The target is the cysteine-rich CPCC domain-containing protein from Streptomyces: MGSMEEIDPLKNPNRSNDDEELCRVCGYAAGPFFEGTWPSSAICSCCGWDPQTQPAGLDATRELRGYWIGHGAQWHSPKEQPGNWDLYAQIQDIPELWR

The starting antibody Fv, numbered sequentially along its heavy (HC) and light (LC) chains, is: VH: QITLKESGPTLVKPTQTLTLTCTFSGFPPSDGLKDASWIRQPPGKALEWLASITQKDRKIYNPSLKSRLTVTKDTSKNQVVLTMTNMDPVDTATYYCARHYDQSFGYWGQGTLVTVSS VL: DIQMTQSPSSLSTSVGDRVTITCRASQDTTFEVAWYQQKPGKAPKLLIYDNSRLLSGVASRFSGSGSGTDFTFTISSLQPEDVATYFCQQLGVNSITFGQGTKLEIK

Predicted structure:
């Protein structure tokens, strides 16, 4: 057991000091979406997640993912969509902490 | 134990430049310094954020003070340094450094009182 | 710039009472709020982050809730050691903002 100053890194998915290169919602590598603690200006061209205007927590991420998949997993920026895009392959890239 | 300690002068004359150093210790080498901030608190008053620096050296400043502030880091010494120019008696405060945890501050130094007077 | 308006500014109540402190953000940015305890002469101590998550080792009588612009901090049964100033904090896109604090005392 740690002191009250000891922070458990497994209790908050955004605890990493590394930039977040993968979209929390869909796994697309269009980052950084976070530069350390700070949300970046990137908007995911795949699912449309915007870290500056949308809730960043795990429950909110799961809700957005459900909405995006339920509406056909359409690309936010269709011009960026790869020709042989595979939804199921991409969602395997979602960071474990965000699943 | 992760600890932060502020060091620097405790008495500064008006117009002088204040330099404060925050030294981090007790964390795994792989963690680095993480994101860190400087925050001050005038006696009996609210906390005021001054500046932040990220792991990868992005710097963010309180816009009302940005012309007077510089934050830097030295990862080889585990230090984050704040410089504040043109000090005035209204800048008398306890100055804290803090290490980020998510969008909050999980670890704080004990603070150092800086008095600005003639 | 997001401003955090905290209320009440002070509160005097009895051991065992329920304490409620609120923070209102000036804009709905959907960023999460943290809550701190600060005793005289000491650095702030993080109690709650991400609106409602207790830091490890923090007593279960402390809780947080809220979303959008309205956030609440609660002590379910005030203890003598809870006498302190409490305040909220939010990290925005390019800024960090603290509430002005609530000084909590025992009658």
């Amino acid at each position: 057991m740690g002191s009250m100053e000891e922070i458990d890194p497994l209790k908050n998915p955004n605890r990493s000091n590394d930039d977040e290169e993968l979209c929390r919602v869909c796994g697309y590598a269009a980052g950084p979406f976070f530069e350390g603690t700070w949300p970046s200006s990137a908007i995911c061209s795949c699912c449309g997640w915007d870290p500056q205007t949308q809730p960043a927590g795990l429950d909110a991420t799961r809700e957005l993912r459900g909405y995006w998949i339920g509406h056909g997993a359409q690309w936010h920026s269709p011009k960026e969509q790869p020709g042989n895009w595979d939804l199921y392959a991409q969602i395997q890239d979602i960071p474990e902490l965000w699943r | 134990q992760i600890t932060l300690k502020e060091s620097g002068p405790t008495l500064v004359k008006p117009t002088q430049t204040l330099t404060l150093t925050c030294t981090f210790s007790g964390f795994p080498p792989s963690d680095g310094l993480k994101d860190a901030s400087w925050i001050r608190q005038p006696p009996g008053k609210a906390l005021e954020w001054l500046a932040s620096i990220t792991q990868k050296d992005r710097k963010i400043y309180n816009p009302s003070l940005k012309s007077r502030l510089t934050v830097t880091k030295d990862t080889s010494k585990n230090q984050v340094v704040l410089t504040m120019t043109n000090m005035d008696p209204v800048d008398t405060a306890t100055y804290y450094c803090a290490r980020h945890y998510d969008q909050s501050f999980g670890y704080w130094g004990q603070g150092t009182l800086v008095t600005v007077s003639s | 710039d997001i401003q955090m308006t905290q209320s009440p500014s002070s509160l005097s109540t009895s051991v065992g009472d329920r304490v409620t402190i609120t923070c209102r953000a000036s804009q709905d940015t959907t960023f999460e709020v943290a809550w701190y305890q600060q005793k005289p002469g000491k650095a702030p101590k993080l109690l709650i982050y991400d609106n409602s998550r207790l830091l490890s080792g923090v007593a279960s009588r402390f809780s947080g809730s809220g979303s959008g612009t309205d956030f609440t901090f609660t002590i379910s049964s005030l203890q003598p050691e809870d006498v302190a100033t409490y305040f909220c904090q939010q990290l925005g896109v390019n800024s960090i903002t603290f509430g002005q604090g609530t000084k909590l005392e025992i009658k």

All structures here are modelled, and the effects on binding are predictions that no experiment has tested.

The first mutant is HC G106L, at a CDR-H3 glycine with no steady target contact. It ranks higher than the starting design and becomes the template. The leucine rests against target I7, and HC Y101 gains contact with target N14. The benefit probably comes from adding a nonpolar side chain within reach of nonpolar target surface.

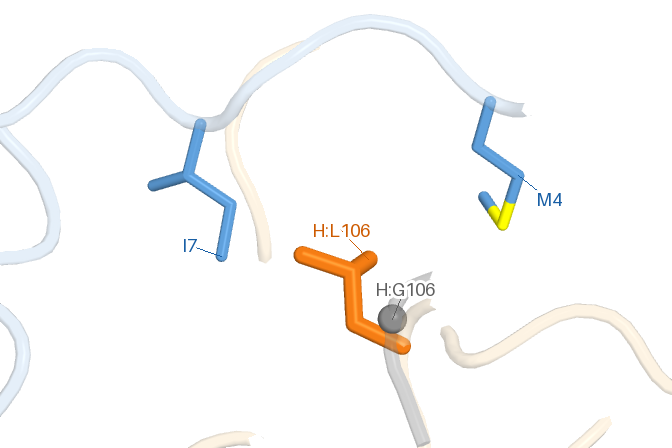
HC G106L beside target M4 and I7, with the old side chain gray, the new one orange and target residues blue. Dashes in these pictures mark polar contacts in a single prediction; the text follows the consensus of the predictions, so the two can differ.

HC K34G+I60F changes a CDR-H1 lysine that touches target N17 and forms a salt bridge with D18, along with a CDR-H2 isoleucine against target W38. The modelled interaction gets stronger, and both mutations join the template. HC F60 still meets W38, while in a shifted pose HC D35 hydrogen-bonds to target N17 and HC R99 to the backbone of target R15. Removing the lysine may let these loops settle together, though neither mutation is tested alone.

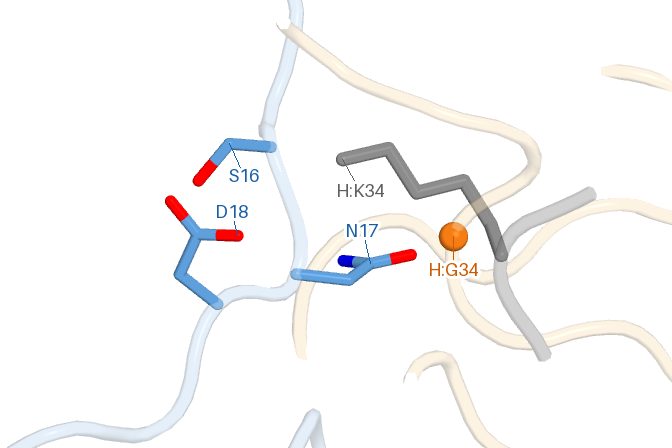
HC K34G with target S16, N17 and D18.

In HC S52M + LC N94L, the original CDR-H2 serine lies against target W38, which the CDR-L3 asparagine only grazes. This mutant ranks far lower. Each replacement keeps a similar contact, but the pose moves and HC K56 loses its salt bridge to target D19. Methionine may be too large for the space beside the tryptophan.

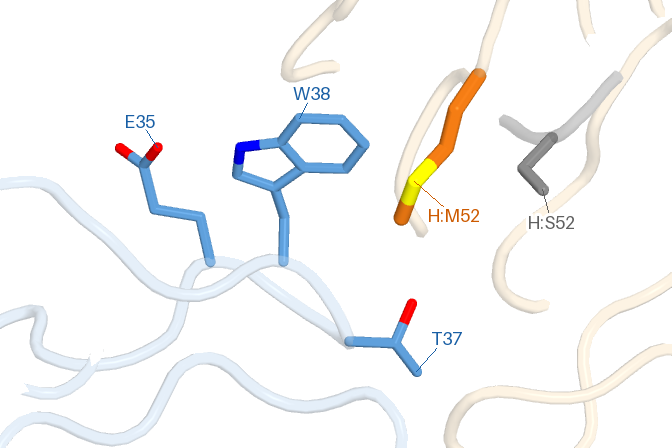
HC S52M with target E35, T37 and W38.

HC D31V + LC V93Y replaces a CDR-H1 aspartate that hydrogen-bonds to target N14 and touches S16, and a CDR-L3 valine against target Q52. The pair is computed to be strongly unfavorable. The tyrosine retains Q52, but HC V31 finds no steady partner, and two heavy-chain residues lose their bonds to target R15. Lost polarity, added bulk or both could be responsible.

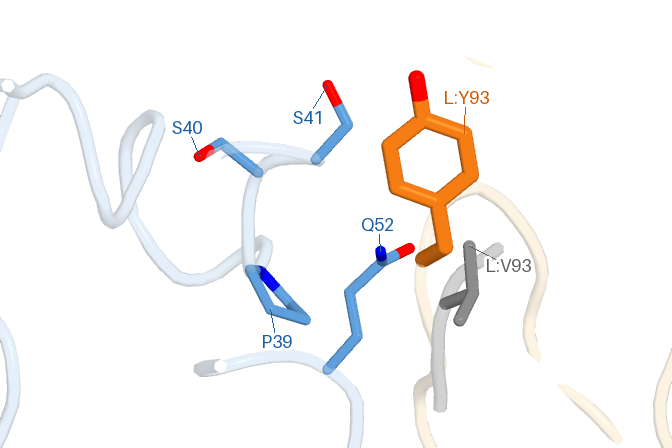
LC V93Y with target P39, S40, S41 and Q52.

LC L55F+I96L alters a CDR-L2 leucine touching target N12 and a CDR-L3 isoleucine touching target W38. The modelled interaction gets much weaker. The pose shifts, leaving the phenylalanine without steady contact and the new leucine only brushing W38. Both sites remain hydrophobic, which suggests that shape matters at one or both.

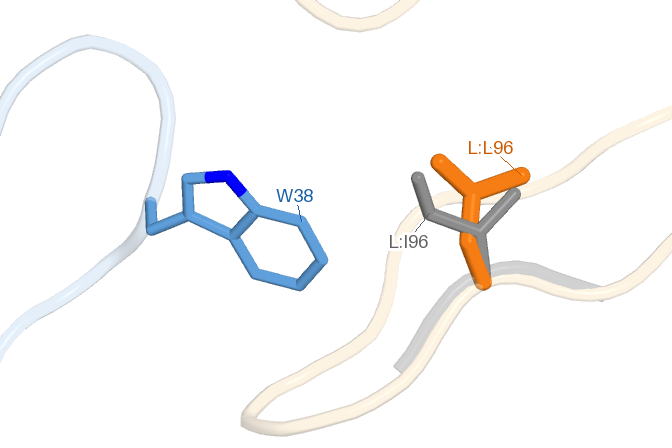
LC I96L beside target W38, with the old binder laid onto the new pose.

Next comes HC R99K + LC S95G. The CDR-H3 arginine hydrogen-bonds to the backbone of target R15, and the CDR-L3 serine hardly reaches target W38. The result ranks far below the template. Glycine stays just as peripheral, while lysine loses the bond, plausibly because it lacks arginine's reach and spread of donors. A more flexible CDR-L3 could also contribute.

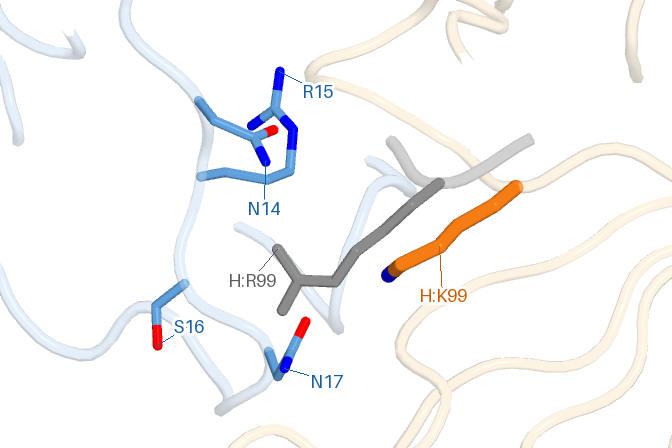
HC R99K with target N14 through N17.

LC L91Y acts on a CDR-L3 leucine that sits against target W38. It is computed to be very unfavorable. The tyrosine keeps W38 and adds a hydrogen bond to target T37, but the pose moves, and HC D35 and HC R99 lose their bonds to target N17 and R15. The larger ring seems to gain a local contact at the expense of the wider fit.

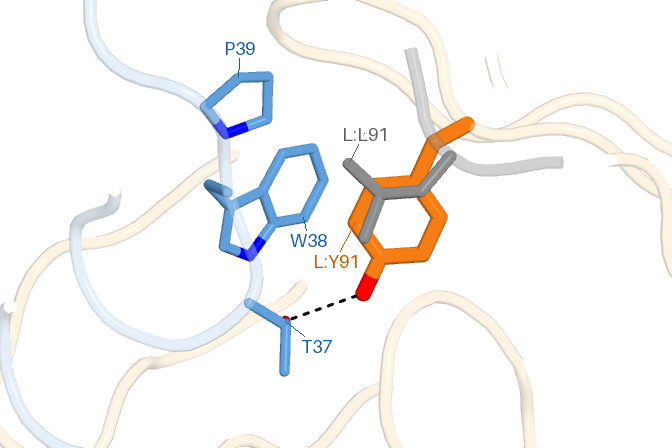
LC L91Y with target T37, W38 and P39.

HC Y101D replaces a CDR-H3 tyrosine that lies along target R15 and hydrogen-bonds to it. The mutant ranks much lower. Although aspartate might be expected to pair with arginine, it ends up by target M4, and HC D102 loses its salt bridge to R15. Charge apparently cannot substitute for the ring.

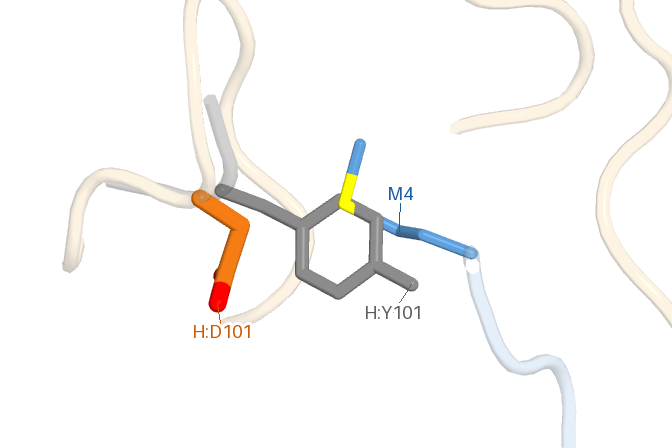
HC Y101D near target M4, with the old binder laid onto the new pose.

HC Y101Q puts a neutral amide in place of the same partner of target R15. The modelled interaction weakens sharply. Glutamine meets target L10 in a shifted pose, and HC R99 loses its bond to R15. Hydrogen-bonding ability alone seems insufficient here.

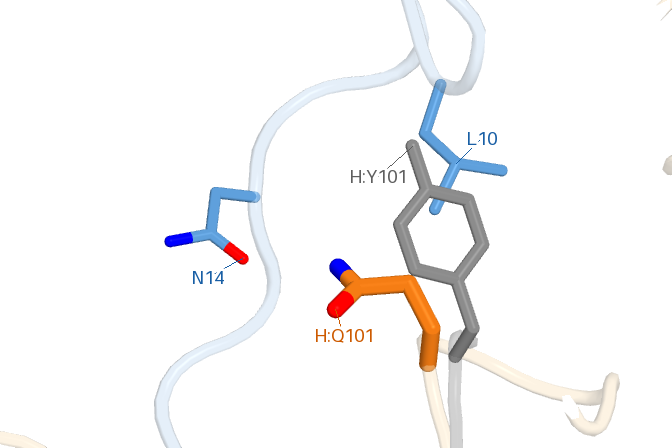
HC Y101Q near target L10 and N14, with the old binder laid onto the new pose.

HC F105L changes a CDR-H3 phenylalanine that has no steady contact with the target. It ranks higher and is carried into the template. Leucine makes no steady contact either, but the pose adjusts: HC I2 reaches target P13, and HC R99 bonds to target N17 and the P13 backbone, while HC D35 lets go of target N17 and G36. The effect is presumably indirect, through how CDR-H3 is seated.

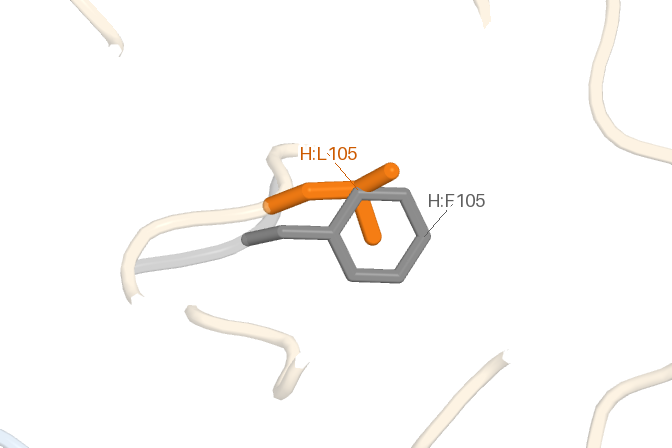
HC F105L, with no target residue close enough to draw.

LC F31T+E32L changes two CDR-L1 residues. The phenylalanine touches target Q52, and the glutamate hydrogen-bonds to the backbone of target A56 and G57. The combination is computed to be unfavorable. Threonine loses Q52, and leucine merely touches A56. A nonpolar side chain cannot accept backbone hydrogen bonds, a likely cost alongside the missing ring.

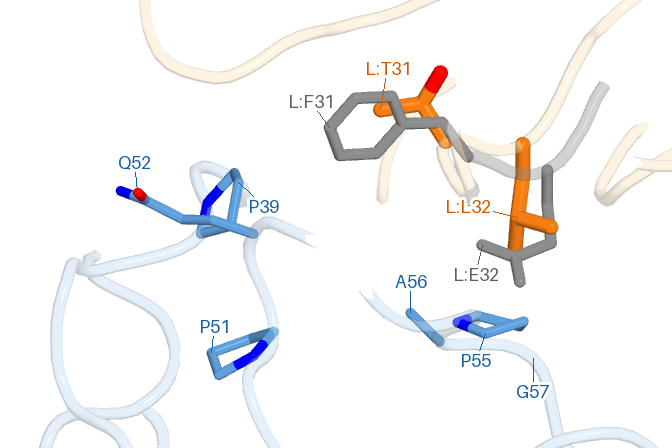
LC F31T+E32L with target Q52, A56, G57 and nearby residues.

LC R53H replaces a CDR-L2 arginine that forms salt bridges with target E6 and D59, close to the like-charged target R62. The modelled interaction gets weaker. Histidine only grazes E6, and LC D50 loses its hold on target G57 and L58. Being shorter and mostly neutral, histidine probably cannot bridge the acidic residues.

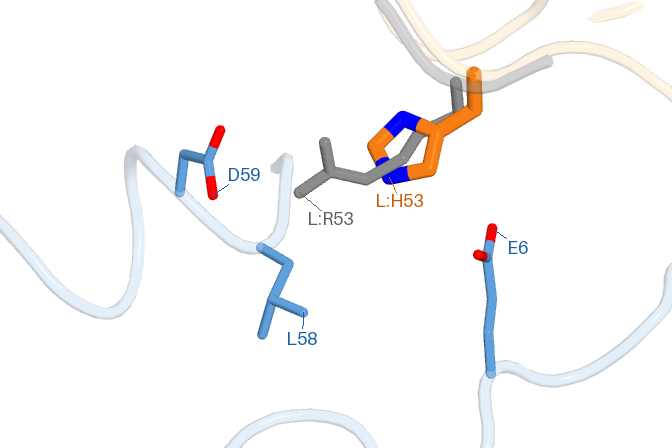
LC R53H with target E6, L58 and D59.

HC Y101N revisits the tyrosine, which in this template covers target P9, P13 and R15 and hydrogen-bonds to R15. It ranks far lower. Asparagine just brushes target N12 and P13, and HC R99 loses its bonds to target N14 and N17. As with aspartate and glutamine, the missing aromatic surface is the likely cause.

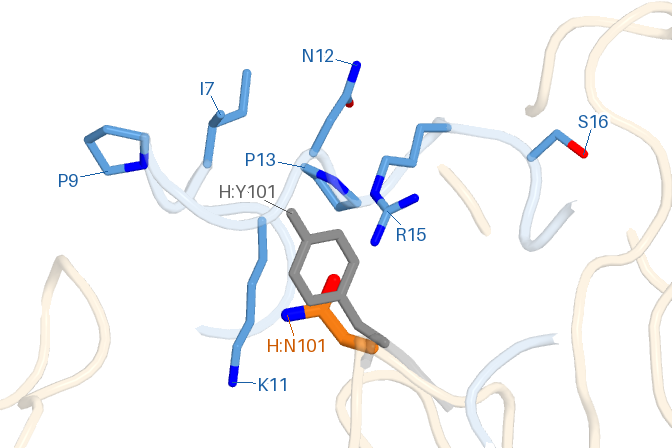
HC Y101N with the target stretch around P9, N12, P13 and R15.

In HC D35L+S52Y, the original CDR-H1 aspartate hydrogen-bonds to the side chain and backbone of target T37, and the serine adjoins target W38. The change is computed to be strongly unfavorable. Leucine moves to target S16. Tyrosine covers target G36 through W38 and bonds to the T37 backbone, but HC H100 loses its T37 bond and W38 contact. The new contacts apparently cannot replace the original polar network.

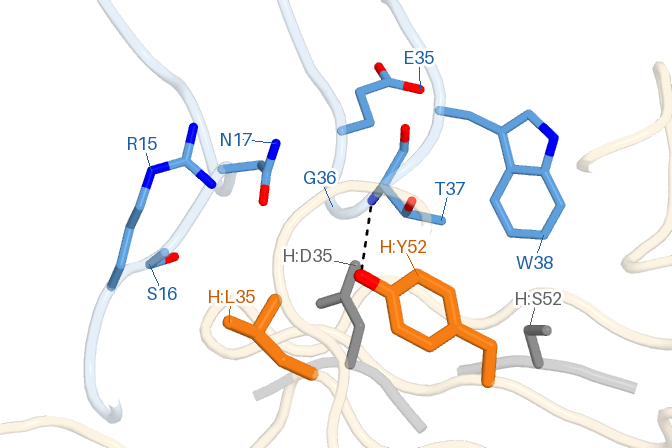
HC D35L+S52Y with target R15 through N17 and E35 through W38.

HC H100L replaces the CDR-H3 histidine that touches target T37 and W38 and hydrogen-bonds to T37. The modelled interaction becomes much weaker. Leucine touches both residues but cannot form the bond, and HC R99 loses its bonds to target P13 and N14. The polar ring may both grip T37 and position the loop.

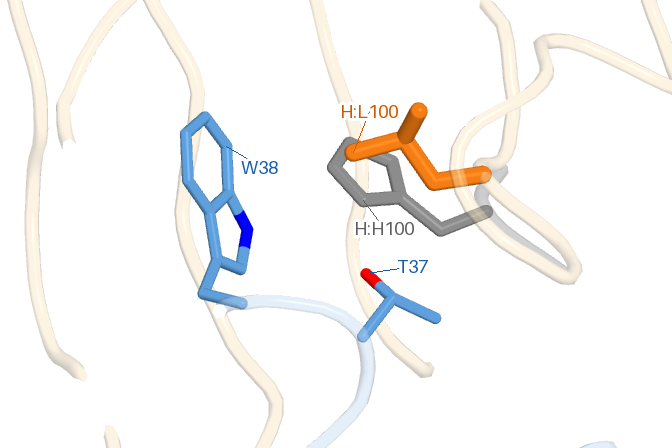
HC H100L with target T37 and W38.

HC R58K+F60D changes a CDR-H2 arginine paired with target E35 and the phenylalanine against target W38. It ranks about the same, so the template stays. Both new residues scarcely reach those partners, suggesting that these contacts contribute little. This also hints, without proving it, that HC K34G mattered more than HC I60F earlier.

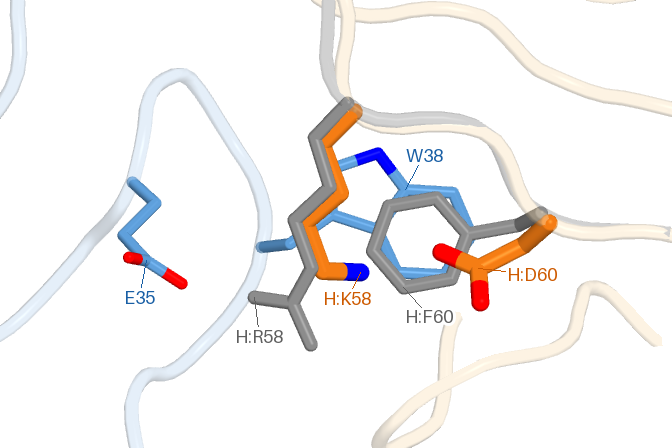
HC R58K+F60D with target E35 and W38.

HC L33S+S52Y alters a CDR-H1 leucine without steady target contact and the serine beside target W38. The mutant ranks lower. HC S33 finds no steady partner, and the tyrosine again bonds to the backbone of target T37, while HC D35 loses its T37 contacts. A bulky residue at HC 52 appears to displace existing interactions, though it is never tested alone.

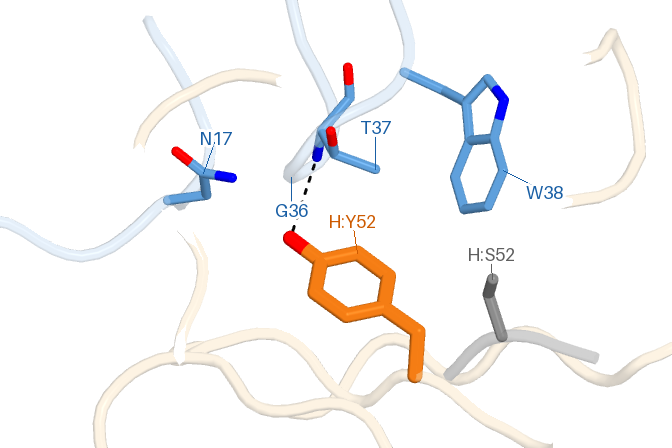
HC S52Y with target N17, G36, T37 and W38.

LC I96Y puts an aromatic ring where isoleucine meets target W38. It is computed to be unfavorable. Tyrosine still touches W38, and LC T30 loses contact with target P55. These small contact changes do not clearly explain the result.

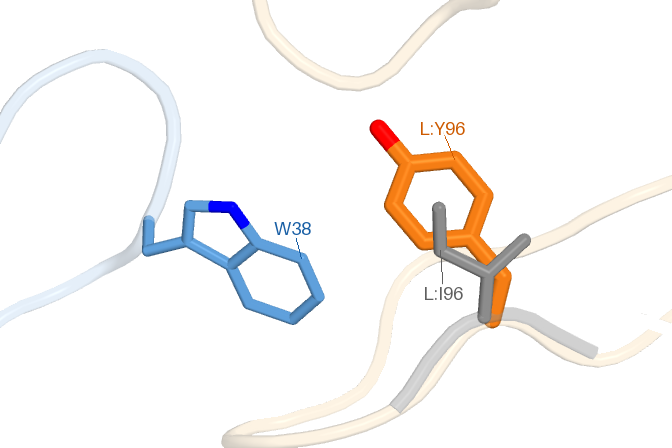
LC I96Y beside target W38.

The best design carries HC K34G+I60F+F105L+G106L, ranks far higher than the start and has a confidently predicted interface: VH: QITLKESGPTLVKPTQTLTLTCTFSGFPPSDGLGDASWIRQPPGKALEWLASITQKDRKFYNPSLKSRLTVTKDTSKNQVVLTMTNMDPVDTATYYCARHYDQSLLYWGQGTLVTVSS VL: DIQMTQSPSSLSTSVGDRVTITCRASQDTTFEVAWYQQKPGKAPKLLIYDNSRLLSGVASRFSGSGSGTDFTFTISSLQPEDVATYFCQQLGVNSITFGQGTKLEIK

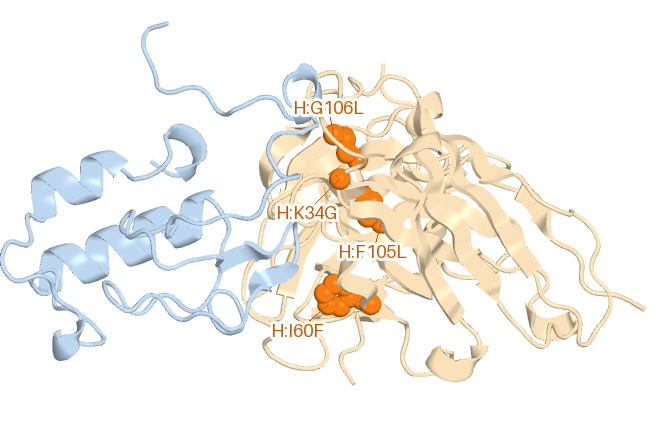
The final complex, with the target pale blue, the binder pale orange and side chains that differ from the start as orange spheres.

Along target P9 through N17, the predictions favor tyrosine at HC 101, arginine at HC 99 and probably a hydrogen-bonding aspartate at HC 31. Leucine at HC 106 supplies nonpolar contact, ultimately with target P9 and L10. Leucine at HC 105 and perhaps glycine at HC 34 seem to help indirectly.

At target T37 and W38, they favor polar partners for the threonine, HC H100 and probably HC D35, and modest side chains around the tryptophan: HC S52, LC L91 and LC I96. Elsewhere, LC R53 suits the acidic target E6 and D59, and LC E32 appears to suit the backbone of target A56 and G57. HC 58 and 60 look tolerant. The predictions argue against crowding target W38, removing the ring at HC 101, or replacing hydrogen-bonding side chains with nonpolar ones.